This site on Caenorhabditis elegans profilin-1 poses a problem of mixed chemistry. Nonpolar side chains from its strands and loops lie among arginines, lysines and glutamates, so a binder has to cover greasy surface while leaving the nearby charges either paired or in water. The binder here is a nanobody, and both chains are numbered sequentially, with no antibody scheme. The structures, and every verdict on binding drawn from them, are computed rather than measured.

Target sequence: MSGWNAYIDTMTAAAPSIKRCAIVGAADGSVWARTEADNVFKASEEELKTFVALFNDVTQVPAKGADIEGVHYVVPRTEESLIFGKKENTGFFAVKTKSAVLIAVYEGPNEVAAQVRKAVESMQTYLNNAGY

Starting nanobody: QVQLQESGGGLVQPGGSLRLSCAASGFTFDDYYMYWVRQAPEKGLEWVSTISSSGSYTYYKDSVKGRFTVSRDNAKNTLYLQMNSLKPEDAAQYYCAADIYESGFTDYRGQGTQVTVSS

This is the structural model for those sequences.
């Protein structure tokens, strides 16, 4: 099956420290797939629309921080297609593809963050190569 | 090699003040966000404060807002934490930290400095 849920499963398998994640449309924040059940990704449609718009100018994001699932994160650094947020012992990585934004929320120390980043960047590369 | 050295801890009474310092070397200090974290006996590490690379943005754990002030002097490669109105729950080993590695976030911490608040 080529459903978007398979990509959610791939990312969570590659980095088990991912607690919640989603694939959302880059233009409007519409949810294409997300973690469900005990680990449901709970972000409102309005919050996601605001969040994906941050990629229109990532240089502005460190000054404001970012909100996901009603949680405010500091954003210490960005790259052209990547936003990293931190709050206490949790964080997120978000990466943009041609058509989508991949969001992964994790818990754990900084060594865990490297695994999460690698998982989302690998999927970013895959989706870009597939035209998404 | 990266080195972080904390100092300025000590014993204070509740309501007292301390100023912690963190001397940094071995990396380009003004390129990185810096953090204060603390660890009380038999507890995990707890985030306390963050300061942006320029010092323009500061962030605090809710329980220390209004009492603690983080600052940095990039010319001296030094991070500071001014702690006022200290409470017994603030007693901990305090560490400064930086996320230096580009391939992942692995923080460096010094050996820490002990803050003890008599109860």
């Amino acid at each position: 099956m080529s459903g978007w849920n398979a990509y959610i499963d791939t990312m969570t398998a590659a980095a088990p420290s991912i607690k919640r994640c989603a694939i959302v449309g880059a233009a409007d924040g519409s949810v294409w797939a997300r973690t469900e059940a005990d680990n449901v990704f709970k972000a409102s449609e309005e919050e996601l629309k605001t969040f994906v718009a941050l990629f229109n100018d990532v240089t502005q994001v460190p000054a404001k921080g970012a909100d996901i699932e009603g949680v405010h994160y500091v954003v210490p650094r960005t790259e052209e297609s990547l936003i990293f947020g931190k709050k206490e012992n949790t964080g997120f990585f978000a990466v943009k593809t041609k058509s989508a934004v991949l969001i992964a929320v994790y818990e754990g120390p900084n060594e865990v963050a490297a695994q999460v980043r690698k998982a989302v960047e690998s999927m970013q590369t895959y989706l870009n190569n597939a035209g998404y | 090699q990266v080195q972080l050295q904390e100092s300025g801890g000590g014993l204070v009474q509740p309501g007292g003040s301390l100023r912690l310092s963190c001397a940094a070397s071995g990396f380009t200090f003004d390129d990185y966000y810096m953090y204060w974290v603390r660890q009380a006996p038999e507890k995990g590490l707890e985030w306390v404060s963050t300061i942006s690379s320029s010092g323009s943005y500061t962030y605090y754990k809710d329980s220390v807002k209004g009492r603690f002030t983080v600052s940095r002097d990039n010319a001296k490669n030094t991070l500071y934490l001014q702690m006022n109105s200290l409470k017994p729950e603030d007693a901990a080993q305090y560490y400064c930290a930086a996320d230096i590695y580009e391939s992942g976030f692995t923080d460096y911490r010094g050996q820490g400095t002990q803050v003890t608040v008599s109860s």

Each variant is built on the incumbent, the best design so far. The first carries T106A in CDR3. The starting nanobody has no reliable placement on the target, so Thr106 has no contacts to describe. Seemingly, the variant's predicted affinity is just as poor as the incumbent's. Trimming threonine to alanine leaves the placement unresolved, and the starting design stays.

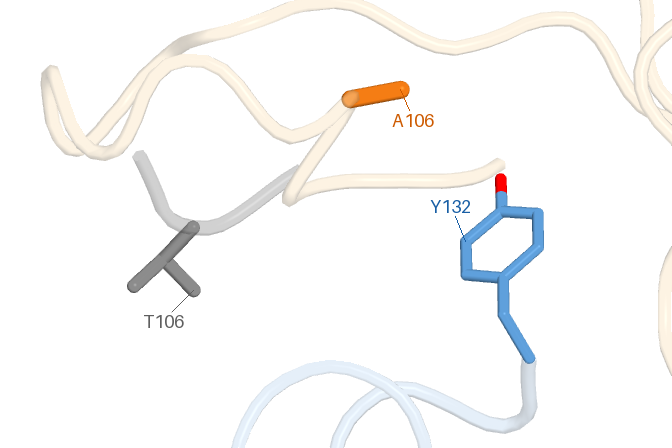
T106A is shown with target Tyr132, with the old side chain in gray, the new one in orange and the target residue in blue. Throughout, dashed lines are the polar contacts of just the one model drawn; the text goes by what most predictions agree on, which may be fewer bonds.

Next come Y33W in CDR1, Y57R in CDR2, and Y101R and F105W in CDR3, again with no dependable contacts for the old residues. Once these substitutions are made, the binder is predicted to bind far more tightly, and it becomes the incumbent. Trp33 rests against target Arg77, and Trp105 against target Pro76 and Lys86. Arg57 only grazes target Thr59, while Arg101 has no consistent partner. The tryptophans are plausible contributors, since a broad indole suits a proline ring and the long side chains of arginine and lysine, but none of the four substitutions is tested alone.

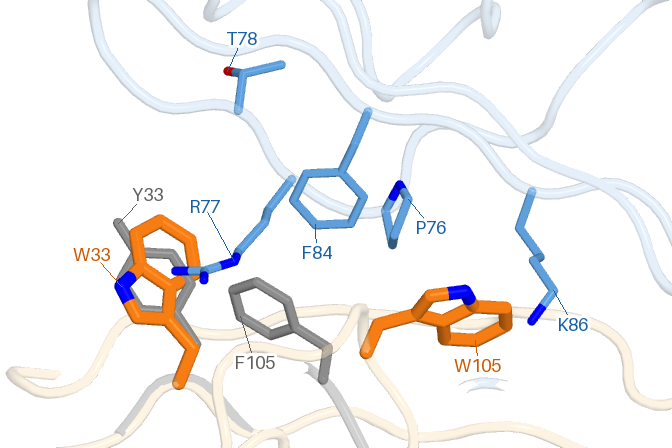
F105W and Y33W are shown with target Pro76, Arg77, Thr78, Phe84 and Lys86.

The following variant combines Y59I, E102Q and W105F. Binder Tyr59, in CDR2, lies against target Thr59, Pro62 and Arg77. In CDR3, Glu102 just reaches target Arg117, and Trp105 covers target Pro76 and Lys86. Per the model, binding moves sharply downward, and the incumbent stays. The variant has no trustworthy pose. Shrinking two aromatic contacts while removing an acid near an arginine could explain that, though their shares cannot be separated.

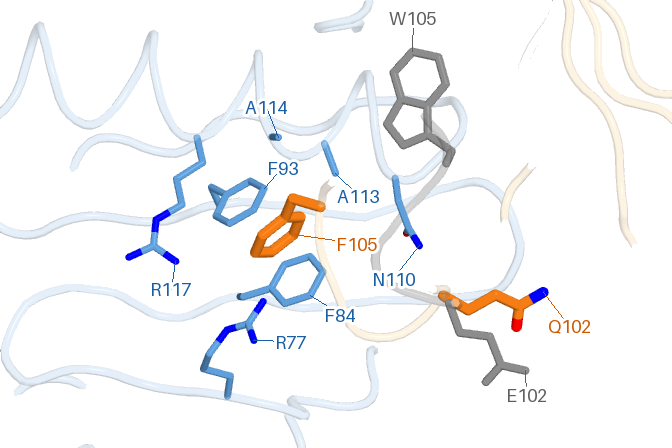
W105F and E102Q are shown with target residues including Arg77, Phe84, Asn110 and Arg117.

I100T, S103V, T106P and D107E all fall in CDR3. Ile100 has no lasting target contact, Ser103 sits against target Ala114, Thr106 hydrogen bonds to target Asn110, and Asp107 brushes that same asparagine. Computationally, this variant compares very favorably with the incumbent and replaces it. Val103 spreads over Asn110, Ala113 and Ala114 on a target helix, while Thr100, Pro106 and Glu107 make no steady contact. Elsewhere, framework Asp62 gains a backbone-to-backbone hydrogen bond with target Ala63, and binder Arg101 settles against target Asn110. Binder Tyr35 loses its hydrogen bond to target Arg77, and binder Thr50 leaves target Pro76. Valine probably suits the alanine patch better than serine does, and proline may stiffen the loop, but the gain belongs to the group.

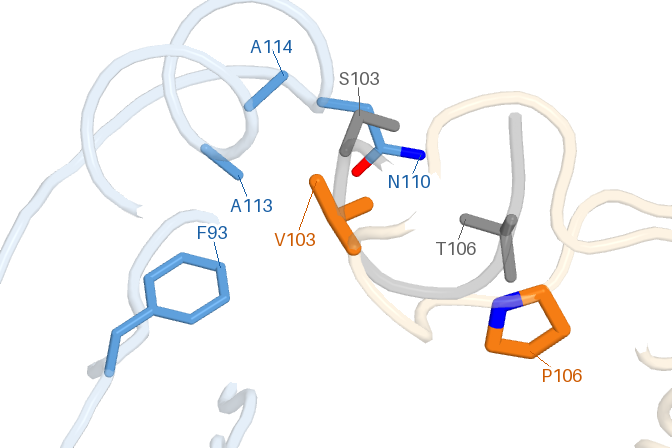
S103V and T106P are shown with target Phe93, Asn110, Ala113 and Ala114.

Another CDR3 variant carries T100E, R101H and E107D. Of the outgoing residues, only Arg101 reliably touches the target, at Asn110. As a result of these substitutions, predicted affinity roughly holds, so the incumbent is kept. His101 meets target Asn110 and Glu111, Asp107 packs against and hydrogen bonds to target Asn110, and Glu100 finds no partner. The added contacts bring no clear benefit, perhaps because they replace similar interactions with water.

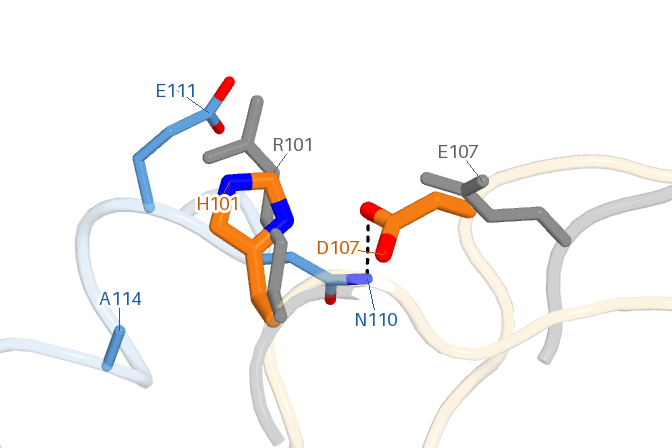
R101H and E107D are shown with target Asn110, Glu111 and Ala114.

W33S, D99W and R101N come next. Binder Trp33 leans on target Arg77, Asp99 in CDR3 forms a salt bridge with the same arginine, and Arg101 touches target Asn110. The variant's modelled affinity appears far lower than the incumbent's, and it is set aside. No convincing placement remains. A likely reason is that target Arg77 loses its aromatic cover and a countercharge together, although the bulk of Trp99 or the change at position 101 may also matter.

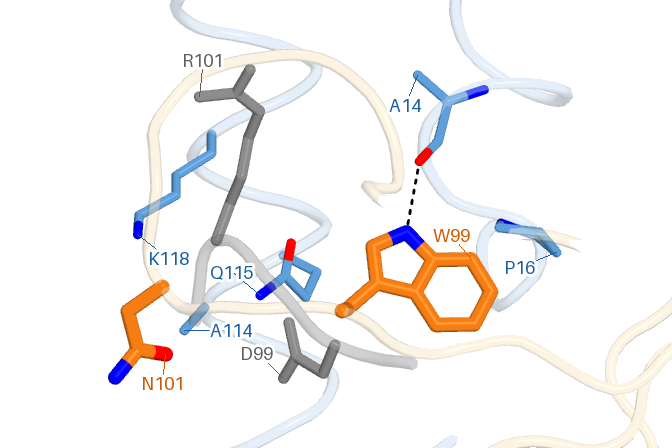
R101N and D99W are shown with target Ala14, Pro16, Ala114, Gln115 and Lys118.

The next combination is T100D, R101K and P106E. Thr100 and Pro106 have no regular partners, and Arg101 lies against target Asn110. With these substitutions in place, the binder is expected to bind about as before, and the incumbent stands. Lys101 touches target Asn110 and Glu111, and Glu106 also reaches that asparagine. Binder Val103 gains a backbone hydrogen bond to target Lys86. Binder Glu102 forms a salt bridge with target Arg117 but also approaches target Glu79, so attraction and repulsion may partly cancel.

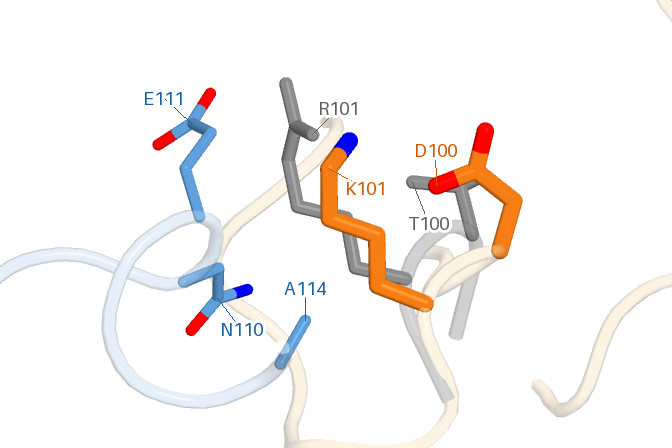
R101K and T100D are shown with target Asn110, Glu111 and Ala114.

R101H is then tried alone, replacing the arginine that rests on target Asn110. Per the model, binding moves neither up nor down to any real degree, leaving the incumbent in place. His101 contacts target Asn110 and Glu111. New hydrogen bonds join binder Arg57 to the backbone of target Thr78, and binder Glu107 to target Asn110. Position 101 apparently does not need arginine's length or fixed charge.

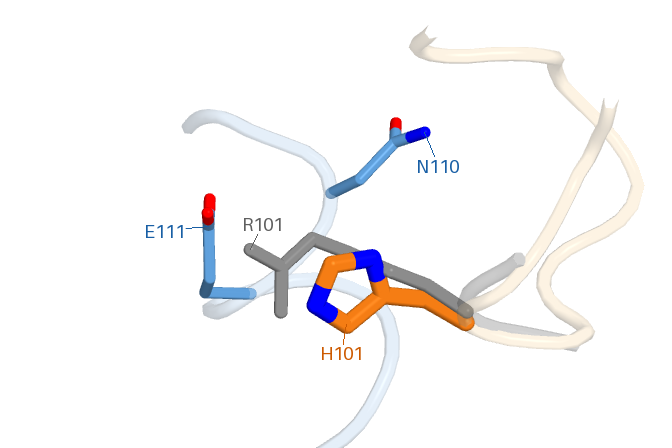
R101H is shown with target Asn110 and Glu111.

A related variant joins A98T, at the base of CDR3, to R101H and E107D. Neither Ala98 nor Glu107 holds a target contact, while Arg101 touches target Asn110. Computationally, this binder compares favorably with the incumbent and takes its place. His101 again meets target Asn110 and Glu111, and Asp107 packs and hydrogen bonds at that asparagine. Binder Asp99 also gains a hydrogen bond to it, and binder Trp105 reaches target Phe84. Thr98 has no steady contact, so any effect it has is presumably indirect, perhaps through loop shape. The earlier variant with His101 and Asp107 also differs at position 100, so Thr98 cannot take sole credit.

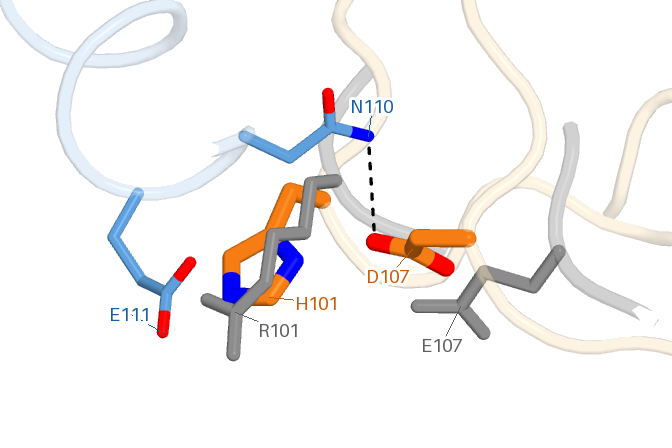
R101H and E107D are shown with target Asn110 and Glu111.

Y35I, Y59W and D99Y involve all three CDRs. Tyr35 sits on target Pro76. Tyr59 lies against target Pro62 and Arg77 and hydrogen bonds to the backbone of target Thr78, while Asp99 hydrogen bonds to target Asn110. As a result of the three substitutions, predicted affinity decreases steeply, and the incumbent is retained. The variant cannot be placed with confidence. These positions may need particular shapes and polar groups that hydrophobic bulk does not supply.

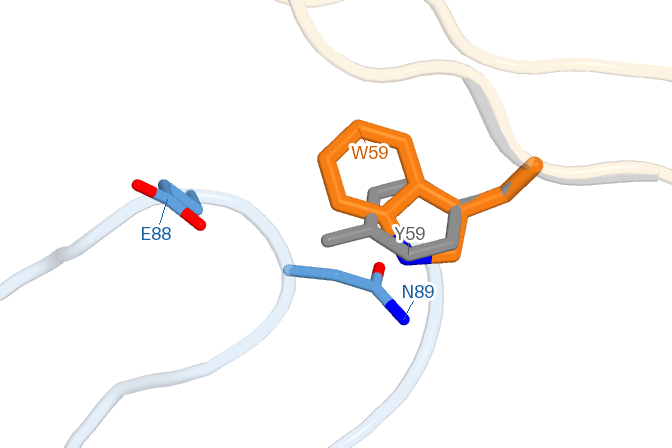
Y59W is shown with target Glu88 and Asn89.

Then come Y35Q, V103W and G104V. Tyr35 contacts target Pro76, Val103 covers target Asn110, Ala113 and Ala114, and Gly104 skims target Pro76, Arg77 and Phe84. Seemingly, computed affinity is much lower than the incumbent's, so nothing is carried forward. With no reliable pose, the cause is uncertain. Larger side chains may not fit where CDR3 runs close to the target, the loop may need glycine's backbone freedom, or the ring at position 35 may be missed.

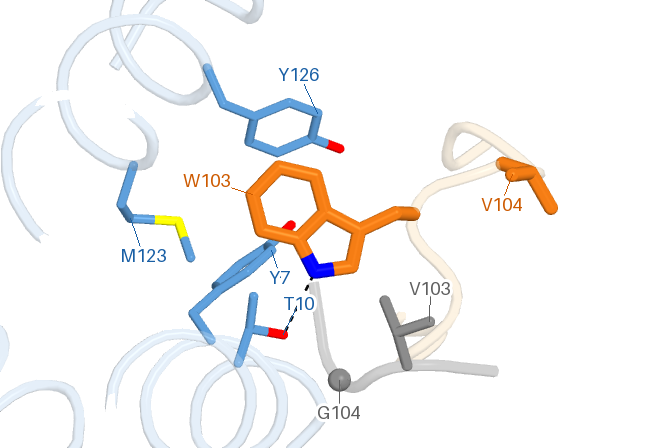
V103W and G104V are shown with target Tyr7, Thr10, Met123 and Tyr126.

D99E, T100E and E102D lengthen one CDR3 acid, add another and shorten a third. Asp99 hydrogen bonds to target Asn110, Thr100 has no stable contact, and Glu102 only brushes target Arg77 and Arg117. Once these substitutions are in, the binder is predicted to bind more tightly, making it the new incumbent. Glu99 forms a salt bridge with target Arg77. Asp102 bridges to both target arginines and makes a backbone hydrogen bond with Arg117, though it sits near the like charge of target Glu79. Glu100 stays unengaged.

Around them, binder Tyr35 regains its hydrogen bond to target Arg77, and binder Thr50 packs against that arginine. Binder Tyr59 picks up target Thr59 but loses its bond to the target Thr78 backbone, and binder Trp105 leaves target Phe84. Better placement of the carboxylates probably outweighs these losses, although no single substitution is isolated.

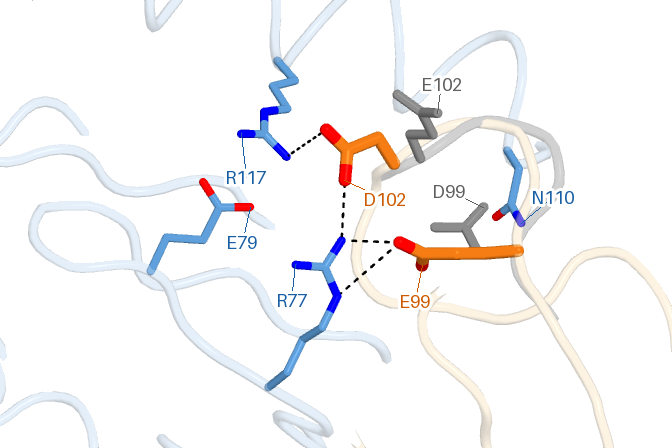
E102D and D99E are shown with target Arg77, Glu79, Asn110 and Arg117.

Y59V alone replaces the CDR2 tyrosine that spans target Thr59, Pro62 and Arg77. Per the model, binding moves far downward, and the incumbent remains. Val59 keeps only target Pro62. Framework Trp47 also loses target Val74, and binder Thr50 loses target Arg77. This single substitution shows that the position matters to the prediction, probably because the ring reaches across a surface that valine cannot and helps seat its neighbors.

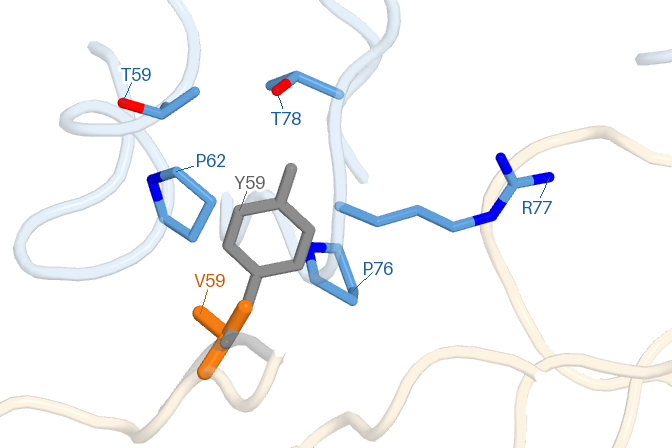
Y59V is shown with target Thr59, Pro62, Pro76, Arg77 and Thr78.

S52D changes a CDR2 serine with no persistent target contact. Computationally, the variant compares very unfavorably with the incumbent and is dropped. Asp52 has no steady contact either, yet the interface shifts. Binder His101 gains a backbone hydrogen bond to target Arg77 and leaves target Asn110, while binder Trp105 gains packing with target Gly85 and a hydrogen bond to target Tyr106. Binder Thr50 and Tyr59 lose target Arg77 and Thr59, respectively. Direct contacts do not explain the penalty, though the new charge may disturb CDR2.

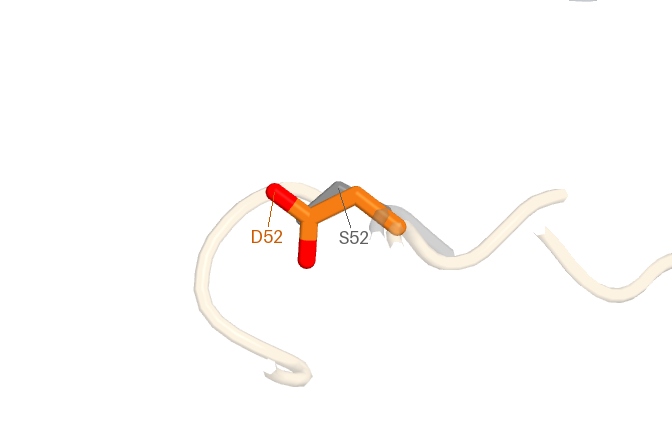
S52D is shown with no target residue close enough to draw.

The best design overall is the incumbent established by D99E, T100E and E102D. It has a confidently modelled interface and is predicted to bind far better than the start. Relative to the starting nanobody, it carries Y33W, Y57R, A98T, D99E, I100E, Y101H, E102D, S103V, F105W and T106P.

Final sequence: QVQLQESGGGLVQPGGSLRLSCAASGFTFDDYWMYWVRQAPEKGLEWVSTISSSGSRTYYKDSVKGRFTVSRDNAKNTLYLQMNSLKPEDAAQYYCATEEHDVGWPDYRGQGTQVTVSS

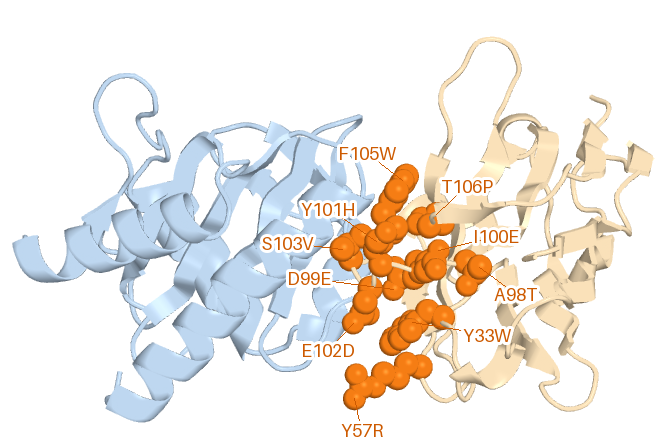
The whole final complex is shown with the target in pale blue, the binder in pale orange and the side chains that differ from the start as orange spheres.

For this target, the predictions favor aromatic cover around its Pro62, Pro76 and Arg77, supplied by binder Trp33, Tyr35, Trp47, Tyr59 and Trp105. Of these, Tyr59 has the most direct support. They also favor acids of suitable reach facing target Arg77 and Arg117, here Glu99 and Asp102, and a compact nonpolar residue such as Val103 against target Phe93, Ala113 and Ala114. Binder Thr50 and Asp62 add hydrogen bonds to the target backbone, while His101 and Asp107 meet target Asn110. Binder positions 100, 101 and 106 look comparatively tolerant, and extra contacts there do not reliably improve predicted binding.

The clearest things to avoid in the binder are valine at position 59 and aspartate at 52. On the weaker evidence of combined substitutions, the predictions also disfavor shrinking the aromatics at 33, 35 and 105, replacing the acid at 99 with a large ring, and adding bulk at 103 and 104.